# Reading a minibinder interface on MprA

The binder covered a patch of the response regulator MprA, from Pirellulaceae, formed by the target's N-terminus, the end of an early helix and the C-terminal helix. The patch was largely nonpolar, with arginines at its edges.

Target sequence: MTPRLLISDDDQALRQSLAEAMERIGFEVILAADGQEAFEVLAVTPVHLALVDVHMPRLSGLQLIERLRESQLQLPCILMSAALDESIRHEAAAMRVFRIIGKPFRLAEIAKTVQLGLAEHYGWAG

Starting binder, 65 residues: PLAEIAKDPERRRFLISVFTHLRKVTLEELNRPDRDPGGDEEYYEALADVYRSLHAMIMEAKAAE

Predicted structure:
Amino acid sequence: MTPRLLISDDDQALRQSLAEAMERIGFEVILAADGQEAFEVLAVTPVHLALVDVHMPRLSGLQLIERLRESQLQLPCILMSAALDESIRHEAAAMRVFRIIGKPFRLAEIAKTVQLGLAEHYGWAG
Amino acid sequence: PLAEIAKDPERRRFLISVFTHLRKVTLEELNRPDRDPGGDEEYYEALADVYRSLHAMIMEAKAAE
Repeated sequence: MTPRLLISDDDQALRQSLAEAMERIGFEVILAADGQEAFEVLAVTPVHLALVDVHMPRLSGLQLIERLRESQLQLPCILMSAALDESIRHEAAAMRVFRIIGKPFRLAEIAKTVQLGLAEHYGWAG
Repeated sequence: PLAEIAKDPERRRFLISVFTHLRKVTLEELNRPDRDPGGDEEYYEALADVYRSLHAMIMEAKAAE
């Protein structure tokens, strides 16, 4: 069964290279260039997990996840951030974000984190 | 935490199906005949780590049966 990911990041080069890397290890990838596009895509395209940059135009990654939770969508989400602080960590916990990964990251790190997110949400979900 | 995942047979089968698919595709990428041997050593090392992680998760899920 092919798992489907959303990758939402306004950095086109990173978005494209991450999509290619994840596709090479067996994922189907859906792309969004900002938080508003990501929200619109998720309304019509089911995915198993979302990789979301914290800092995006229109809607930040945290604002996107907040809107998803308000819409009763319990999609597992991983935040990607070049700068982490306690405010971001606190908000992410409140929104039930699975993990936060610091940029830059290695393929093995992001792939392992995605695998764990899938295991936690779909392995135990009824 | 992964040792506790597979208590439900339906969920265990879903994870095994997904991770078996990912393991297969990762192994195919590791074994590409047109692989650039000198240029991407770090990338192939990362793929090998991904493969090993997937294998371990599959074995752990199967052991919970």

The binder's first helix lay along target M1, P3, I25 and G26, and its second along target L107, A111 and Q115. All structures and binding outcomes here were computed predictions, never measured in an assay. Replacements were always in the binder, and each mutant was made from and compared with the current lead, initially the starting design.

## Across the two helices

Let's begin with T26M, E42Q and L54Q. Binder T26 had grazed target I25, E42 had formed a salt bridge with target R106, and L54 had rested on target Q115. Predicted binding fell sharply, and the mutant could not be placed reliably. Lost charge pairing or lost nonpolar contact may have contributed.

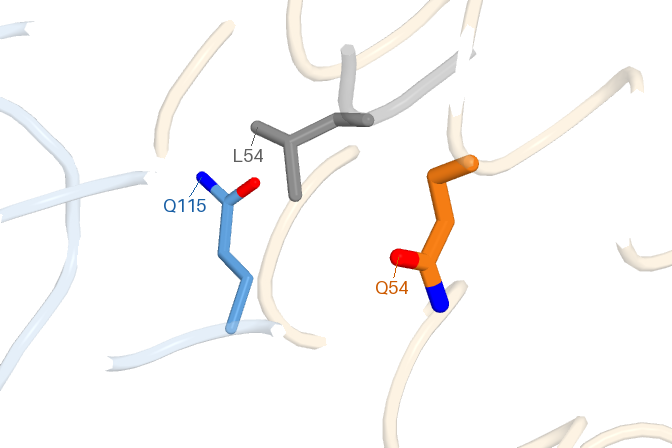
L54Q near target Q115, overlaid on the earlier pose, with the old side chain gray, the new one orange and target residues blue. Only one of the repeated predictions is pictured each time, with dashes for its possible hydrogen bonds; the text counts only contacts that most of the models share.

Next came V18L, L22I and S53Y. Binder V18 had touched target M1 and P3, L22 had covered P3, G26 and F27, and S53 had hydrogen-bonded to Q115. The model suggested much looser binding, with no dependable pose. Altered nonpolar shapes or the bulky tyrosine could have spoiled the fit.

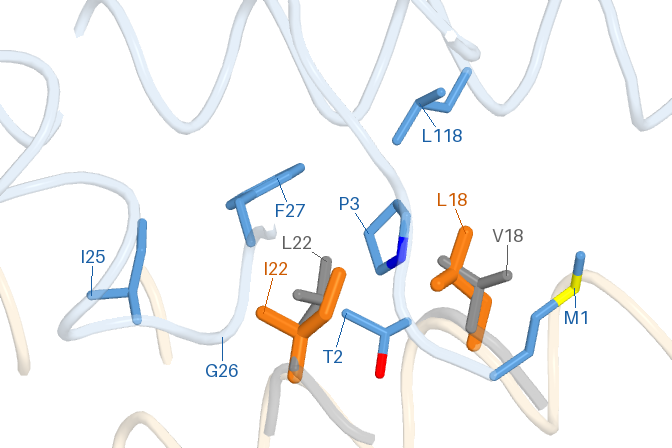
L22I and V18L, overlaid on the earlier pose, near target M1, P3, G26 and F27.

F14L, V25Y and L54T changed the binder's contacts with target M1 and Y122, I25 and G26, and Q115, respectively. They yielded a binder predicted to grip far less firmly. Its position was uncertain; tyrosine may have been too large for valine's place.

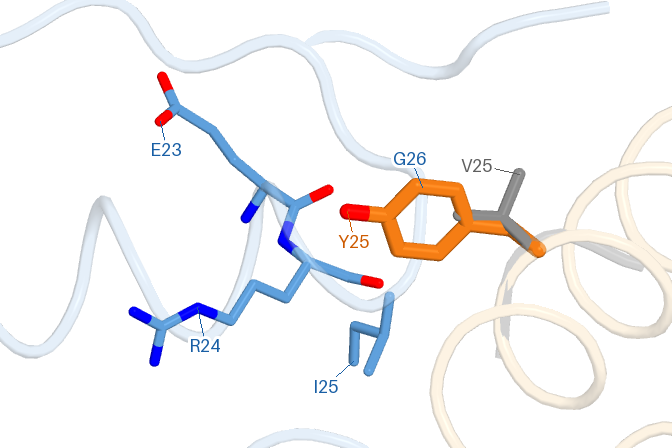
V25Y, overlaid on the earlier pose, near target R24, I25 and G26.

L47Q replaced a binder leucine that only brushed target I25 and L107. Against the target, this mutant was predicted to perform far worse, and it found no convincing pose. Such light contacts hardly explained the loss; perhaps the leucine supported the binder's own core.

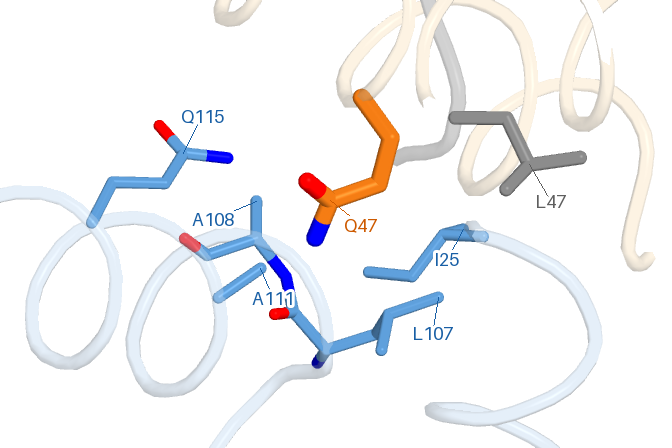
L47Q, overlaid on the earlier pose, near target I25, L107 and A111.

Consider L2Q, L22W and E29G. Binder L2 had skimmed target L116 and A119, L22 had covered P3, G26 and F27, and E29 had leaned on R24. Predicted binding suffered badly, leaving the pose unresolved. Tryptophan may have crowded the site, or glycine loosened the helix.

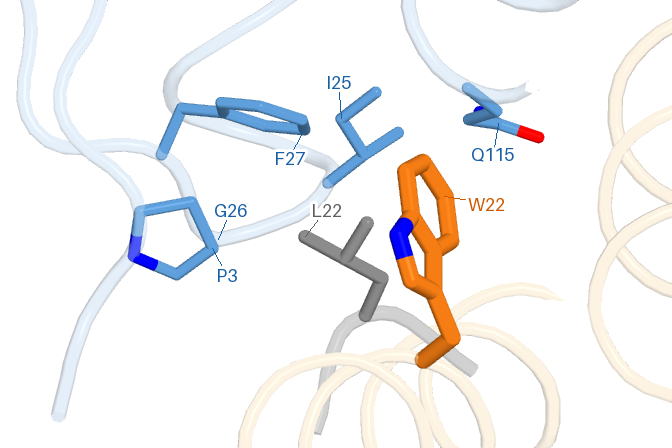
L22W near target P3, G26 and F27.

E29Y, D49M and S53L replaced binder residues that had touched target R24, grazed A108 and hydrogen-bonded to Q115, respectively. The modeled complex suggested looser binding. The binder adopted a different pose in which none of the new side chains held a steady target contact, so the polar originals may have helped orient it.

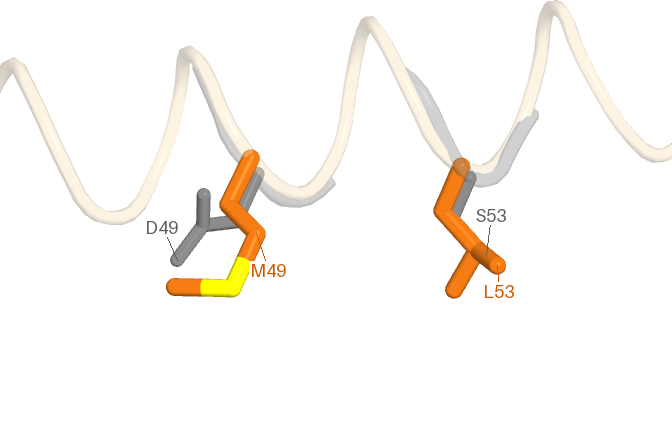
S53L and D49M, with the old binder overlaid on the new pose and no target residue close enough to draw.

In L15N, H21Q and M57H, binder L15 had met target A119, and M57 had met Q115 and L116. H21 had touched target M1 and T2 and hydrogen-bonded to the G26 backbone. The predicted grip was far weaker, with no trustworthy placement. Losing nonpolar surface or the histidine ring could have been responsible.

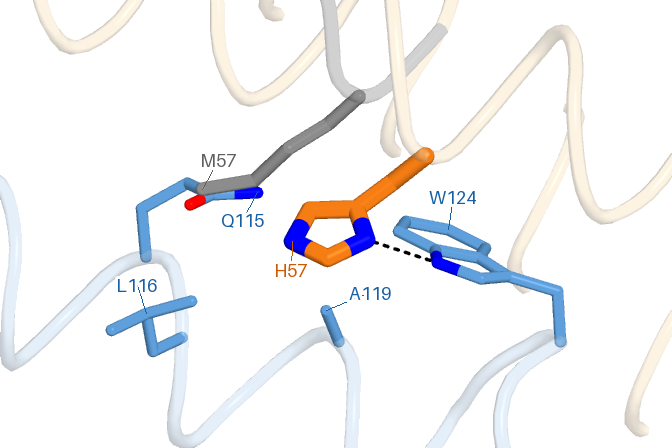
M57H near target Q115, L116 and A119.

L22P changed only the binder leucine over target P3, G26 and F27. This mutant was predicted to perform far worse than the current lead and had no reliable pose. Proline lacks the backbone NH that a helix needs, so it probably distorted the first helix.

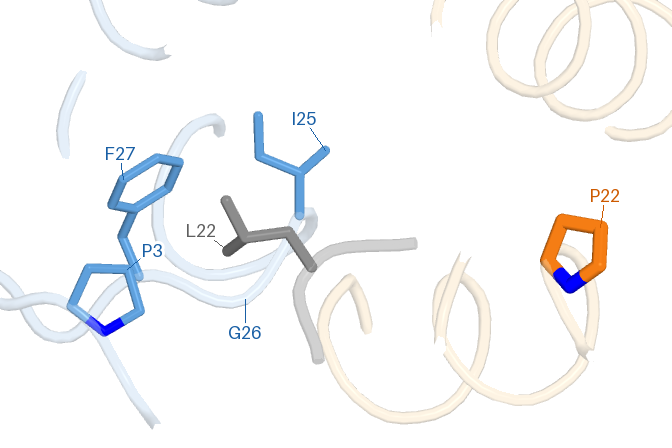
L22P, overlaid on the earlier pose, near target P3, G26 and F27.

## Around target R106, A108 and I25

Now take D49E, which lengthened a binder aspartate that had just reached target A108. It helped predicted binding and became the current lead. E49 lay against A108 and formed a salt bridge with target R106, while binder E42 lost its bridge to R106 and A46 its contact with target L107. The extra methylene probably brought the charge within reach from a better-placed position.

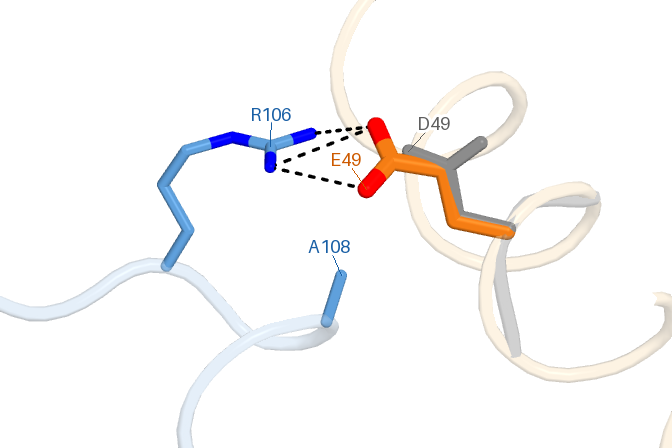
D49E near target R106 and A108.

V50T altered a binder valine seated on target A108 and A111. The model suggested looser binding. T50 only brushed target I25, A108, A111 and Q115; binder A46 gained contact with L107 and A108, while I5 lost target G123. Threonine is about valine's size, so the likely problem was a hydroxyl on a nonpolar patch.

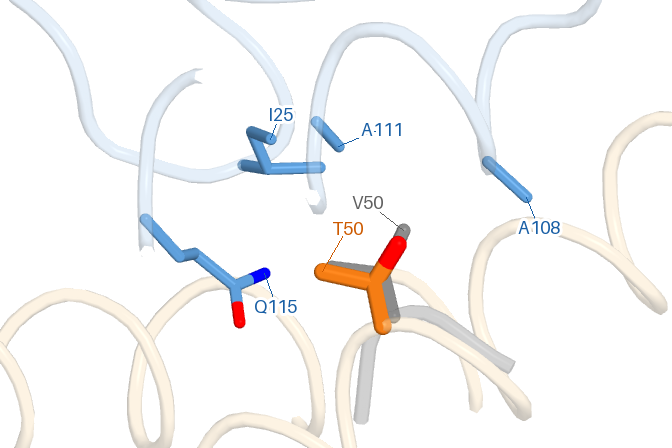
V50T near target I25, A108, A111 and Q115.

L22N, V50I and A61L came together. Binder L22 had covered target P3, G26 and F27, V50 had sat on A108 and A111, and A61 had no steady target contact. This mutant was predicted to grip more firmly and became the current lead, retaining D49E.

Binder N22 still touched target P3 and F27 and now hydrogen-bonded to the backbone of I25 and G26. I50 extended valine's contacts to target I25 and L107, while L61 remained uninvolved. An amide can satisfy exposed backbone at a helix end, and isoleucine can fill more nonpolar space. Both were plausible gains, but neither was tested alone.

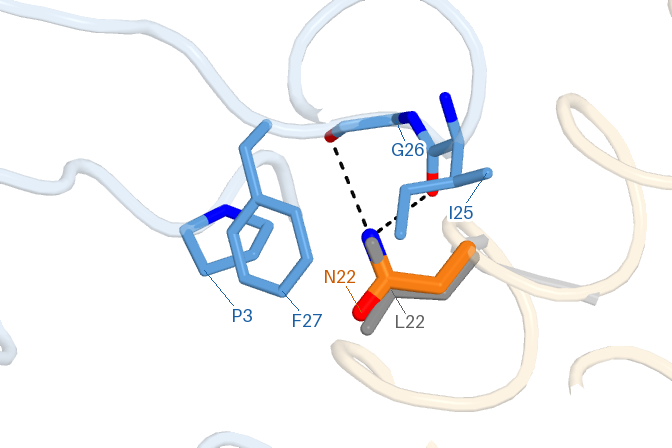
L22N near target P3, I25, G26 and F27.

## Along the target's termini and neighboring helices

F14R, V25I and M57I replaced binder residues lying on target M1 and Y122, I25 and G26, and Q115, respectively. The mutant was predicted to perform far worse, and its placement was uncertain. The added charge or altered side-chain shapes might have disrupted the fit.

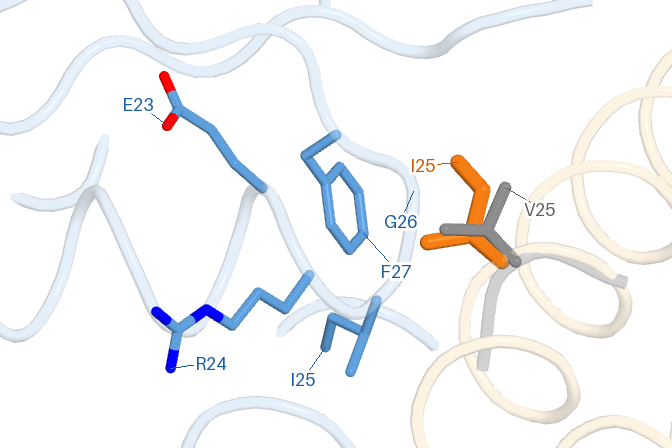
Binder V25I, overlaid on the earlier pose, near target I25, G26 and F27.

Turn to R11L, V18M and A46W. Binder R11 had lain along target Y122, G123 and W124, hydrogen-bonding to backbone there. V18 had touched target M1 and P3, and A46 had skimmed R106, L107 and A108. Predicted binding dropped steeply, with no settled pose. Leucine could not reproduce arginine's hydrogen bonds, and tryptophan may have been too bulky.

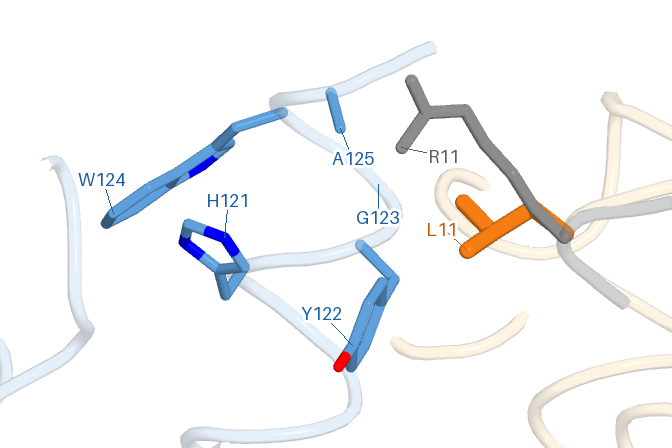
R11L near target Y122, G123 and W124.

I50W enlarged the binder residue nestled among target I25, L107, A108 and A111. The model suggested far looser binding and offered no dependable pose. A space that accommodated valine and isoleucine probably had no room for an indole ring.

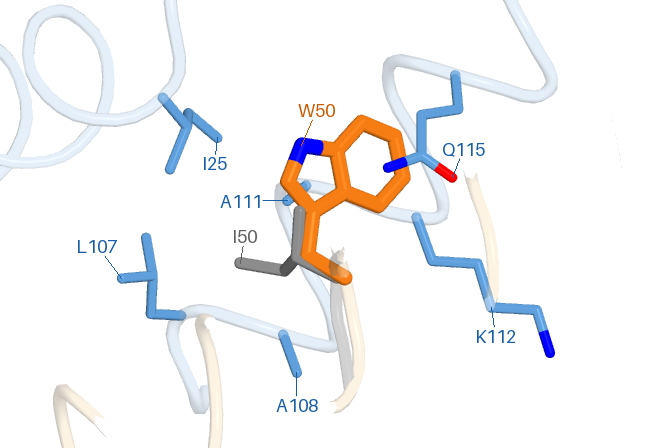
I50W, overlaid on the earlier pose, near target I25, L107, A108 and A111.

N22V, V25M and I50M changed the binder's backbone-bonding asparagine, the valine on target I25 and G26, and that same nestled isoleucine. The predicted grip was far weaker. V22 kept target P3 and F27 but lost the hydrogen bonds, M25 kept valine's contacts, and M50 lost target L107 and A108. Target R106 also switched from binder E49 back to E42. Any of these losses could have mattered.

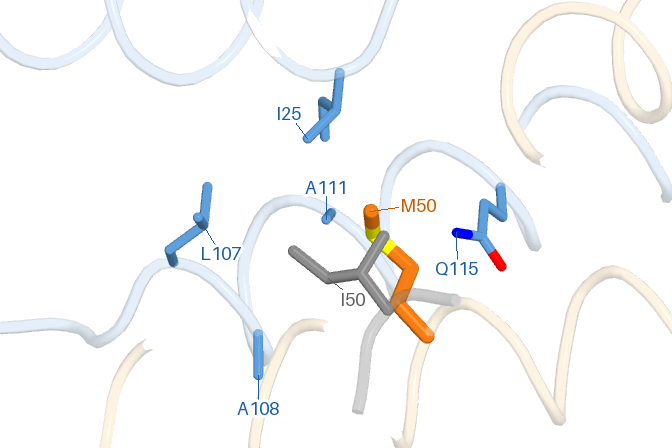
I50M near target I25, L107, A108 and A111.

A46M lengthened the binder alanine that skimmed target R106, L107 and A108. This mutant was predicted to perform far worse. M46 pressed against R106 and L107, but binder F19 lost target L118 and A119, and N22 lost P3. The long side chain may have shifted the binder, buying local contact at the first helix's expense.

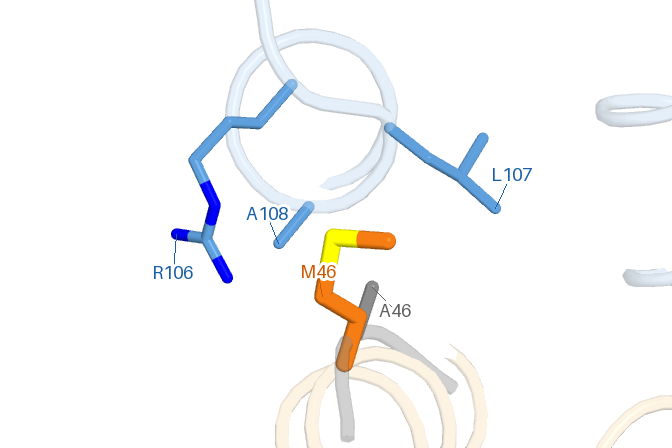
A46M near target R106, L107 and A108.

Then there was H21T. Binder H21 had touched target M1, T2 and G26, hydrogen-bonding to T2 and the G26 backbone. The replacement greatly hurt predicted binding and left the pose uncertain. Threonine was probably too short to span these partners.

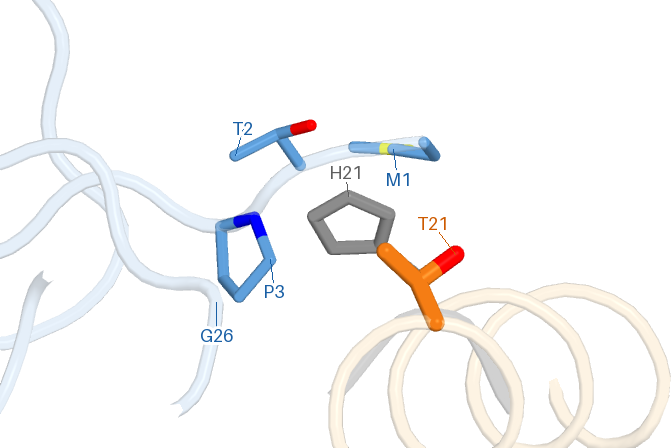
H21T near target M1, T2 and G26.

H21G, T26V and S53E replaced that histidine, a binder threonine grazing target R24 and I25, and the serine bonded to target Q115. The model suggested much looser binding. G21 made no steady contact, V26 met target I25, and E53 touched K112 instead of bonding to Q115. Binder S17 also lost its backbone bond to target M1, and F19 lost L118 and A119. Given H21T, losing the histidine was a likely contributor.

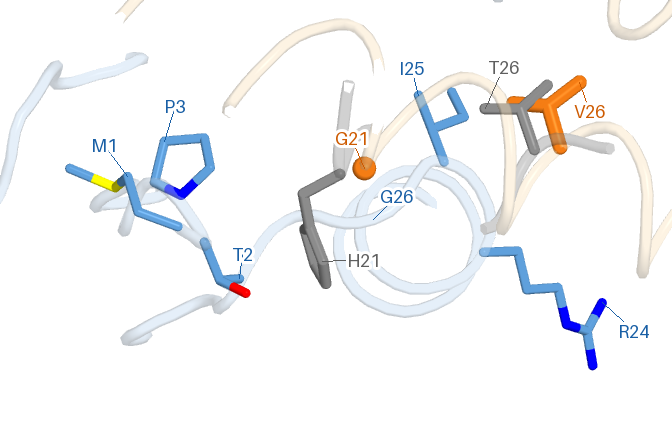
H21G and T26V near target M1, T2, I25 and G26.

In L2R, F14V and A46D, binder L2 had brushed target A119, F14 had lain on M1 and Y122, and A46 had skimmed R106, L107 and A108. The predicted grip was about as firm as before, and the current lead stayed. R2 made no steady contact, V14 met target M1 and W124, and D46 formed a salt bridge with R106 and a hydrogen bond to the L107 backbone. Binder L15 gained contacts, while I5, S17 and N22 lost some, so gains and losses may have canceled.

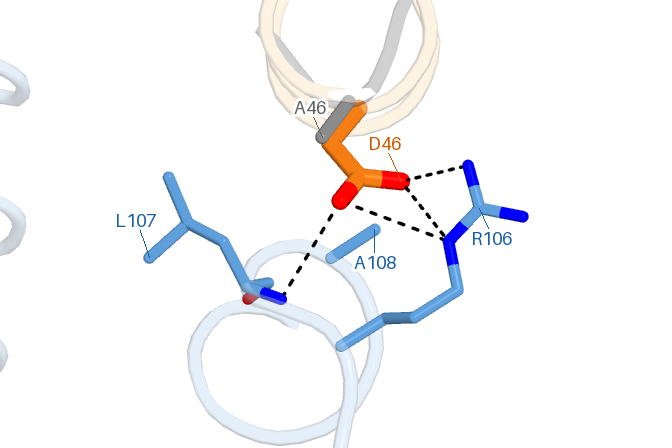
A46D near target R106, L107 and A108.

## What the target wants

The best design carried L22N, D49E, V50I and A61L. It was predicted to bind far better than the starting design, with a confidently modeled interface.

Final binder: PLAEIAKDPERRRFLISVFTHNRKVTLEELNRPDRDPGGDEEYYEALAEIYRSLHAMIMELKAAE

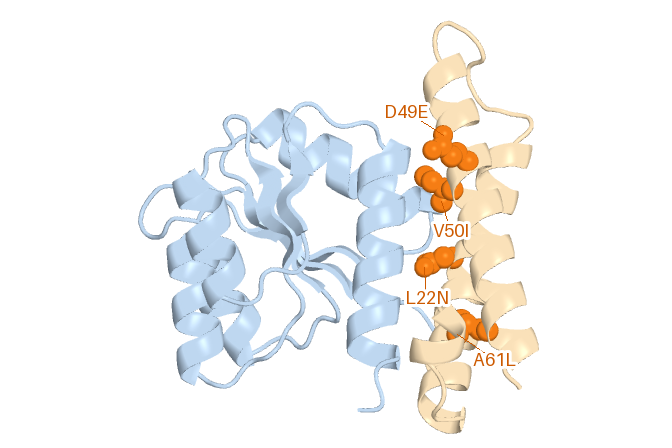
The whole final complex, with the target pale blue, the binder pale orange and the changed side chains as orange spheres.

On the binder's first helix, the predictions favored histidine at 21, spanning target T2 and G26, and asparagine at 22, bonded to the backbone of target I25 and G26. Binder R11 held the target's C-terminal backbone, while L15, V18, F19 and V25 supplied nonpolar contact, though none of these was varied alone. Position 14 tolerated valine in one combination.

On the second helix, they favored glutamate at 49 to reach target R106, a branched nonpolar residue at 50, and keeping leucine at 47. Position 46 suited a short side chain, alanine or possibly aspartate. Binder S53, L54 and M57 remained around target Q115, although the evidence for each came only from combined replacements.

The predictions argued against proline at binder position 22, shortening H21, polar replacements at 47 or 50, and bulky side chains at 46 or 50.